Student: The target is a polymerase nucleotidyl transferase domain-containing protein from Alphaproteobacteria: MKREDVLAILTRHKSDLKSLGVSRAALFGSVARGTETGDSDIDILIDIDKDLDIGVFEYVGIVQFIESLFTQTVDVANRDGLKAGIRPAIEQEAIYAF

The starting design is a 93-residue minibinder: SRLERAVEQVRSPREVERLLAEALRFLSESREAMEEILDRFERDENIPPGASPRETASFDRESREFRELFRALKDRGILSDAVIDRVRERVAQ

Predicted complex (target, then binder):
Amino acid sequence: MKREDVLAILTRHKSDLKSLGVSRAALFGSVARGTETGDSDIDILIDIDKDLDIGVFEYVGIVQFIESLFTQTVDVANRDGLKAGIRPAIEQEAIYAF
Amino acid sequence: SRLERAVEQVRSPREVERLLAEALRFLSESREAMEEILDRFERDENIPPGASPRETASFDRESREFRELFRALKDRGILSDAVIDRVRERVAQ
């Protein structure tokens, strides 16, 4: 699946994602770089609205919803949970759908 | 219920693996902490106060929610020893 297709799907579901507490969503990883293979995961970076006090159940619901949008394997990363060592690289390559 | 919504669409061992790994990463910042949480819940043990791998106002609630999720997956028969081993491997990376 190409970069433009992933971004279009995320943008199409913006209202649903925001209602679940996702304030921003971006593509990163091999699909964002254009180096993906047929087996590549789709790497999605999300920001959770800081004004919401979401728990484990709400978070896994967000992950499950994003996974349901794609037939390929999705790897969801929460920006606030990124280790400091890898955050700059991911942020540099991220392409925001919204 | 929120728990039922979280587990309703989970159907394969790979989906369970991803769900638990992401729930653990939401709960904790470190590989050691994630492994300890998983080990304790495998043994049906609680995480003791003050020995928590992360100090937050919400950690006790989040720890209970994770335990509920873990138990629900076991009761549905979709959380095998092989799946738990794969979760452990995933969070160790």

What does the site look like?

Tutor: On the target, a helix presents hydrophobic V56, F57, Y59, V60 and V63 alongside polar Q64. Nearby are I54 and G55 in a loop, V76 on a strand, and acidic D53, E58 and E67. The structures here are computed, so every effect on binding is a prediction rather than a measurement.

Student: Call the best design so far the parent. What does L69V do in its helix 4?

Tutor: The modelled interaction gets much weaker. L69 only grazes target V56 and F57, yet with valine the binder cannot be placed reliably. Such light contacts don't explain so large a loss. The parent stays.

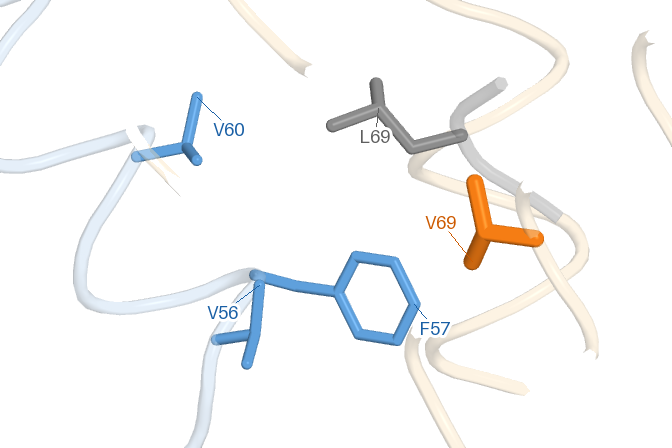
Binder mutation L69V near target V56, F57 and V60, with the old side chain gray, the new one orange and target residues blue. The close-ups each come from a single predicted structure, whose polar contacts are dashed; the text counts only contacts that most of the models share.

Student: And R61Y, on the same helix?

Tutor: It is computed to be strongly unfavorable. R61 forms a salt bridge with target D53, while the tyrosine design has no dependable pose. Losing the charge, adding a rigid ring, or both may be responsible.

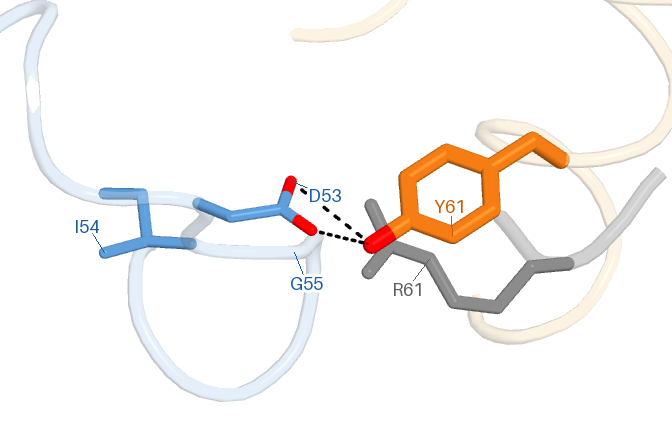
Binder mutation R61Y near target D53, I54 and G55.

Student: What about R2D in helix 1?

Tutor: The modelled interaction weakens. R2 lies against target F57 and pairs with target E58. Aspartate leaves the placement uncertain, plausibly because it is short and brings a negative charge toward another acid.

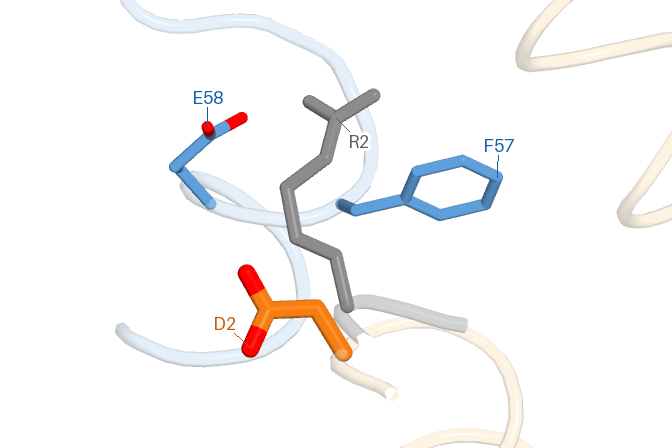
Binder mutation R2D beside target F57 and E58.

Student: How does F66I in helix 4 fare?

Tutor: It is computed to be unfavorable. F66 just brushes target V56, and the new design yields no trustworthy complex. Isoleucine branches close to the backbone, which may suit this helical position poorly.

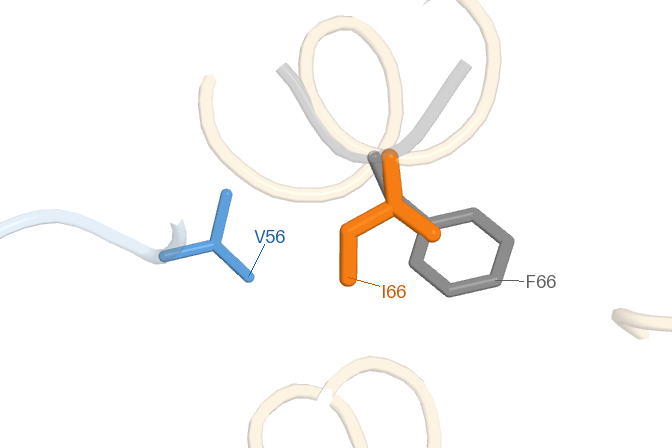
Binder mutation F66I beside target V56.

Student: Back in helix 1, what about R2W?

Tutor: The modelled interaction gets weaker, and the pose is unresolved. Tryptophan could in principle cover target F57 as arginine does, but cannot form the salt bridge to target E58. Bulk seems a poor substitute for charge here.

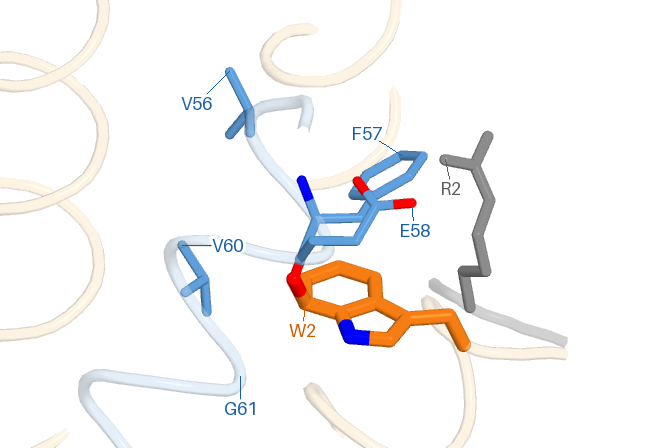
Binder mutation R2W near target V56, F57, E58 and V60.

Student: Suppose R18K and F26V in helix 2 come with Q93D at the binder's end?

Tutor: Together they are computed to be very unfavorable. In the parent, R18 pairs with target E67, F26 rests on target I54, G55, V56 and Y59, and Q93 skims target K83. The new contacts are uncertain, and no one mutation can be blamed.

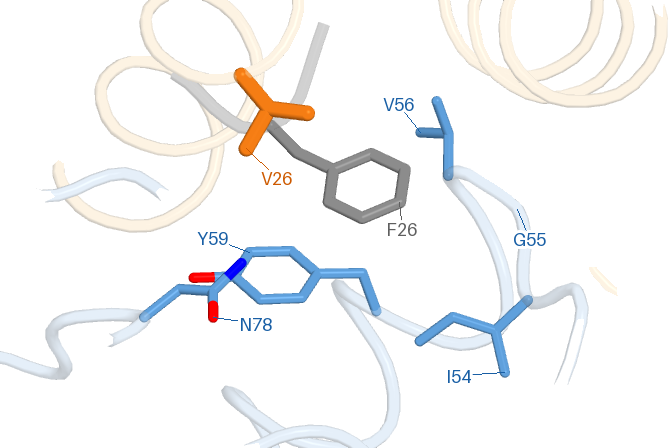
Binder mutation F26V, overlaid on the parent's pose, near target I54, G55, V56 and Y59.

Student: And F26W combined with R61Y and L69V?

Tutor: The modelled interaction is far weaker, with no reliable arrangement to inspect. R61Y and L69V are each costly alone, so this says little about whether tryptophan fits the surface that F26 covers.

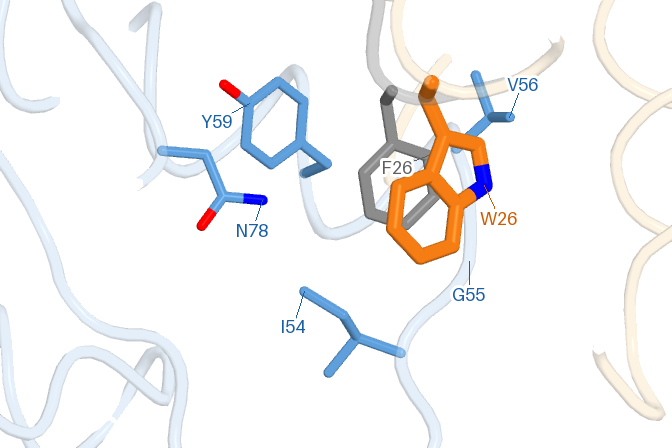
Binder mutation F26W, overlaid on the parent's pose, near target I54, G55, V56 and Y59.

Student: What does L19V do in helix 2?

Tutor: It is computed to be about neutral. Both side chains sit against target V60, and elsewhere binder A6 and L27 gain contact with target F57 and V56, respectively. A smaller hydrophobic residue appears tolerated, but the starting design remains the parent.

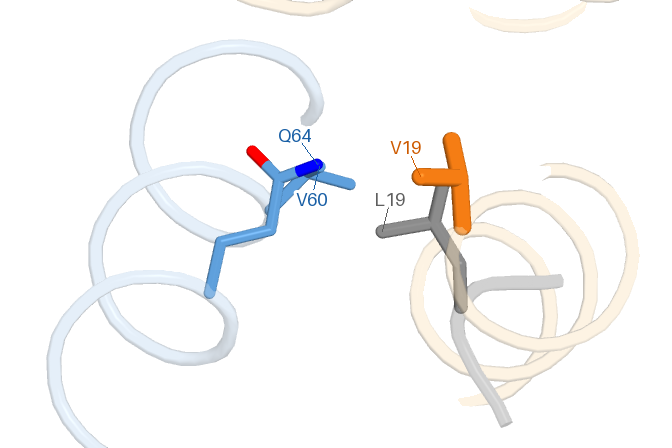
Binder mutation L19V beside target V60 and Q64.

Student: And its neighbor, R18A?

Tutor: The modelled interaction weakens sharply. Alanine cannot replace the salt bridge from R18 to target E67, and the binder's position becomes doubtful. That charge pair probably helps anchor helix 2.

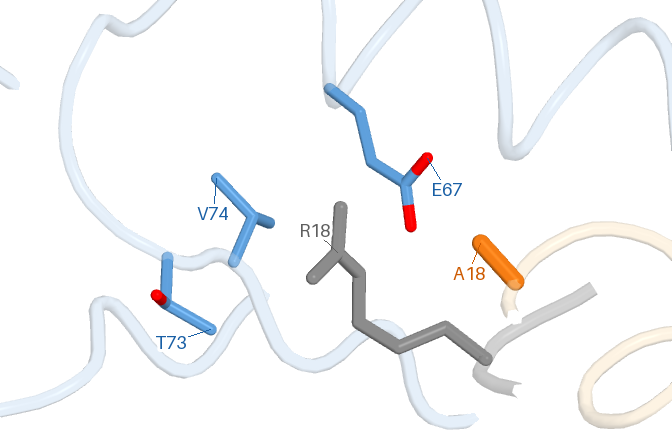
Binder mutation R18A near target E67, T73 and V74.

Student: A turn further along, what about E22M?

Tutor: It is computed to be unfavorable. E22 touches target V63 and sits near the like charge of target D75. Methionine removes that charge, yet gives no convincing pose, so relieving repulsion is apparently not enough.

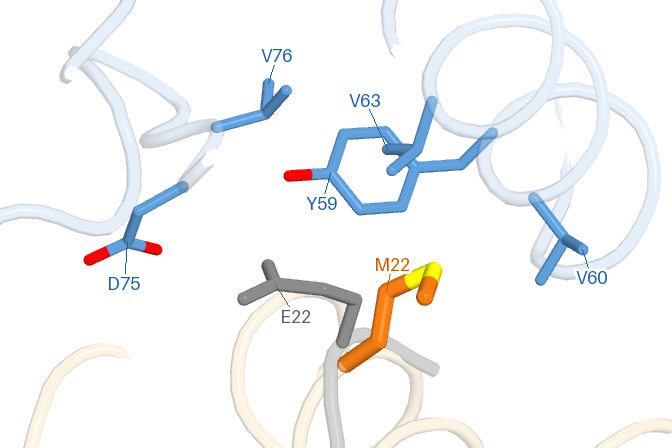
Binder mutation E22M near target Y59, V63, D75 and V76.

Student: How does F26R compare with the parent?

Tutor: Its modelled interaction is much weaker. The ring covering target I54, G55, V56 and Y59 gives way to a flexible, charged chain, and no clear pose emerges. Burying a charge on that largely nonpolar surface is probably costly.

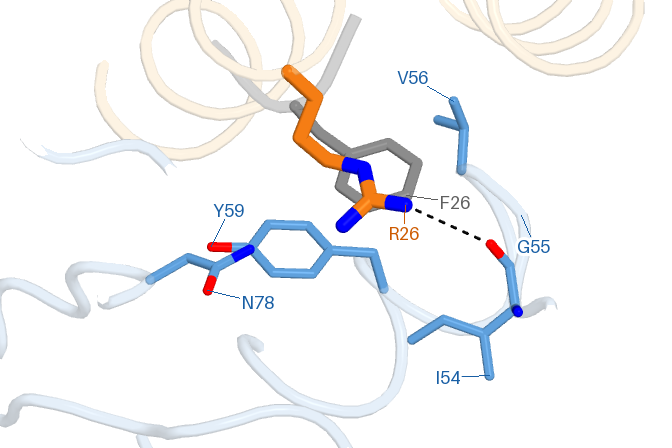
Binder mutation F26R near target I54, G55, V56 and Y59.

Student: And the opposite charge, F26E?

Tutor: That too is computed to be strongly unfavorable, with the placement again unsettled. Since neither charge can stand in for the ring, this patch seems to prefer a hydrophobic partner. F26 stays.

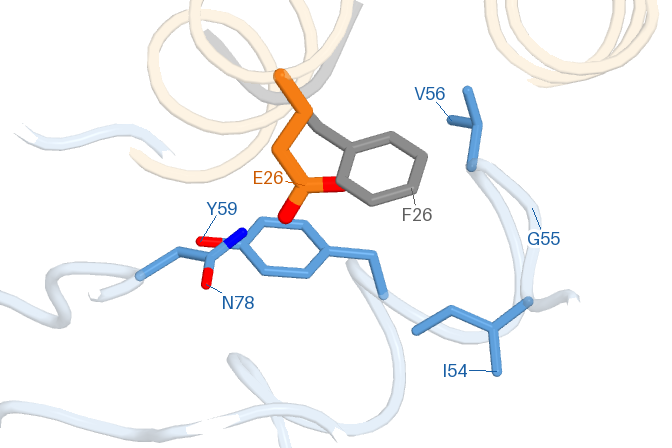
Binder mutation F26E, overlaid on the parent's pose, near target I54, G55, V56 and Y59.

Student: What happens with E22H?

Tutor: The modelled interaction gets stronger, and this design becomes the parent. H22 keeps the contact with target V63, adds target V76 and no longer puts an acid near target D75. Binder L27 also meets target V56. Since methionine removes the charge too, histidine's compact, polar ring probably matters in itself.

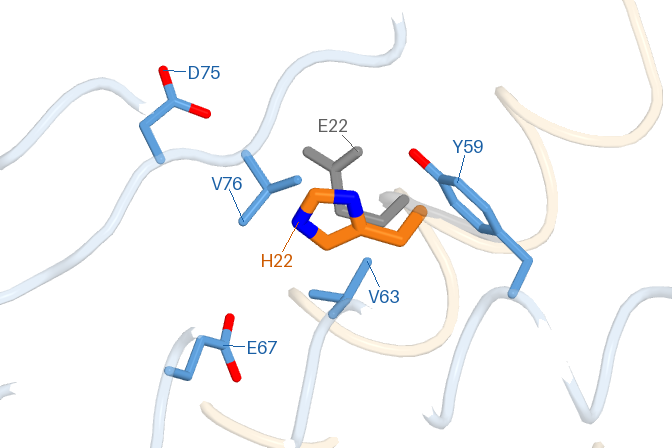
Binder mutation E22H near target Y59, V63, D75 and V76.

Student: On that parent, what about A6L in helix 1 with R61E and E65D in helix 4?

Tutor: The modelled interaction is essentially unchanged, so the parent stays. L6 retains alanine's backbone hydrogen bond to target Q64 and adds packing against target F57, V60 and Q64. However, E61 loses the salt bridge to target D53. D65 still touches target F57 and no longer sits close to target E58, but loses the packing and backbone hydrogen bond with target V56. Gains and losses may cancel, though none is isolated.

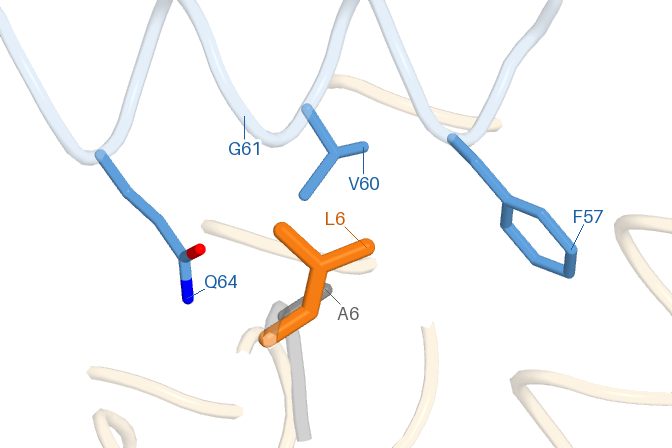
Binder mutation A6L near target F57, V60 and Q64.

Student: And S58R, E62Q and F66L together in helix 4?

Tutor: The combination is computed to be favorable, and all three are carried forward. S58 has no lasting target contact, whereas R58 lies against target D53 and forms a salt bridge with it. E62 only grazes target I54 and V56, while Q62 hydrogen bonds to the backbone of I54. L66 settles against target V56, which F66 does not steadily reach in this parent, although binder L27 loses its contact there. Each mutation could help, but the credit belongs to the set.

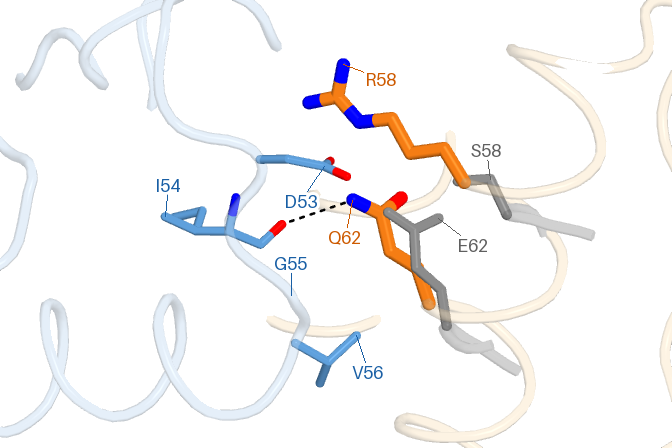
Binder mutations E62Q and S58R near target D53, I54, G55 and V56.

Student: Further along helix 4, what does L73Y do?

Tutor: It strengthens the modelled interaction, giving a new parent. L73 makes no consistent target contact, and Y73 only brushes target V60. Elsewhere, binder A6 gains packing with target F57 but loses its hydrogen bond to target Q64, binder L19 reaches target V63, and binder F26 leaves target I54. The larger ring may shift how the helices sit, since its own contact hardly explains the gain.

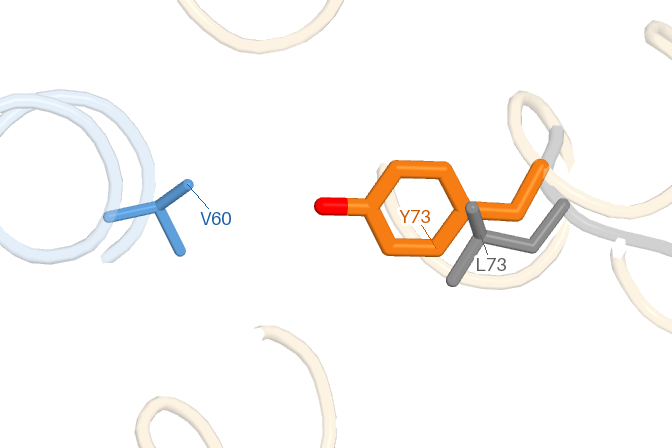
Binder mutation L73Y beside target V60.

Student: What about R2Q in helix 1?

Tutor: It is computed to be unfavorable, so R2 stays. Glutamine still lies against target F57, but the salt bridge to target E58 becomes a hydrogen bond. Binder F26 regains target I54, apparently without making up the difference. As with aspartate and tryptophan, the missing positive charge is a likely cause.

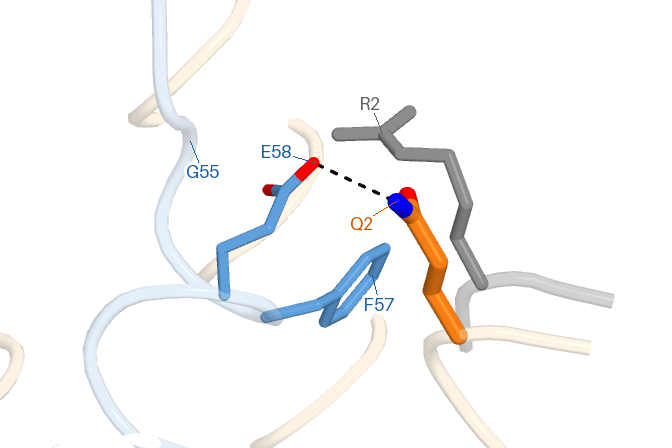
Binder mutation R2Q near target G55, F57 and E58.

Student: Which design is best overall?

Tutor: The one carrying E22H, S58R, E62Q, F66L and L73Y. Its modelled interaction is far stronger than the starting design's, and its interface is predicted with confidence. Its sequence is: SRLERAVEQVRSPREVERLLAHALRFLSESREAMEEILDRFERDENIPPGASPRETARFDRQSRELRELFRAYKDRGILSDAVIDRVRERVAQ

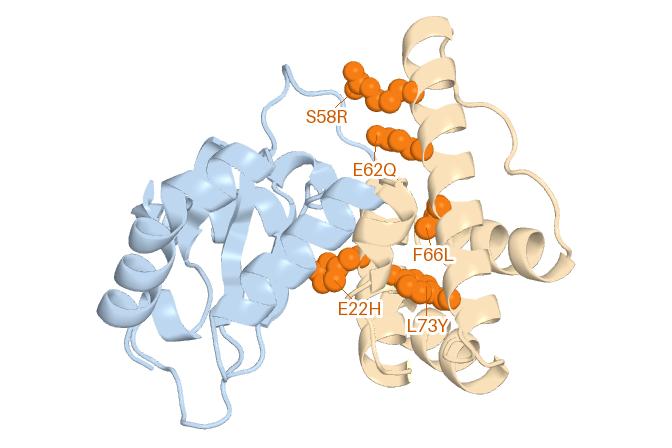
The final complex, with the target pale blue, the binder pale orange and side chains that differ from the start as orange spheres.

Student: So what does this target want from a binder?

Tutor: The predictions favor a hydrophobic center bordered by positive charges. In the center, binder F26 covers target G55, V56 and Y59, while binder L19 meets target V60, V63 and Q64. Binder L3 and A6 lie against target F57, and binder L66 against target V56. Histidine is preferred at binder position 22, reaching target V63 and V76, and binder E65 is long enough to hydrogen bond to the backbone of target V56. Tyrosine is favored at binder position 73 despite little direct contact.

Around the edge, binder arginines pair with target acids: R2 with E58, R18 with E67, and both R58 and R61 with D53. On the binder, the predictions argue against removing the positive charge at 2 or 18, putting a charge at 26, or using methionine at 22 or tyrosine at 61. They also disfavor isoleucine at 66 and valine at 69, even though the residues these replace scarcely meet the target.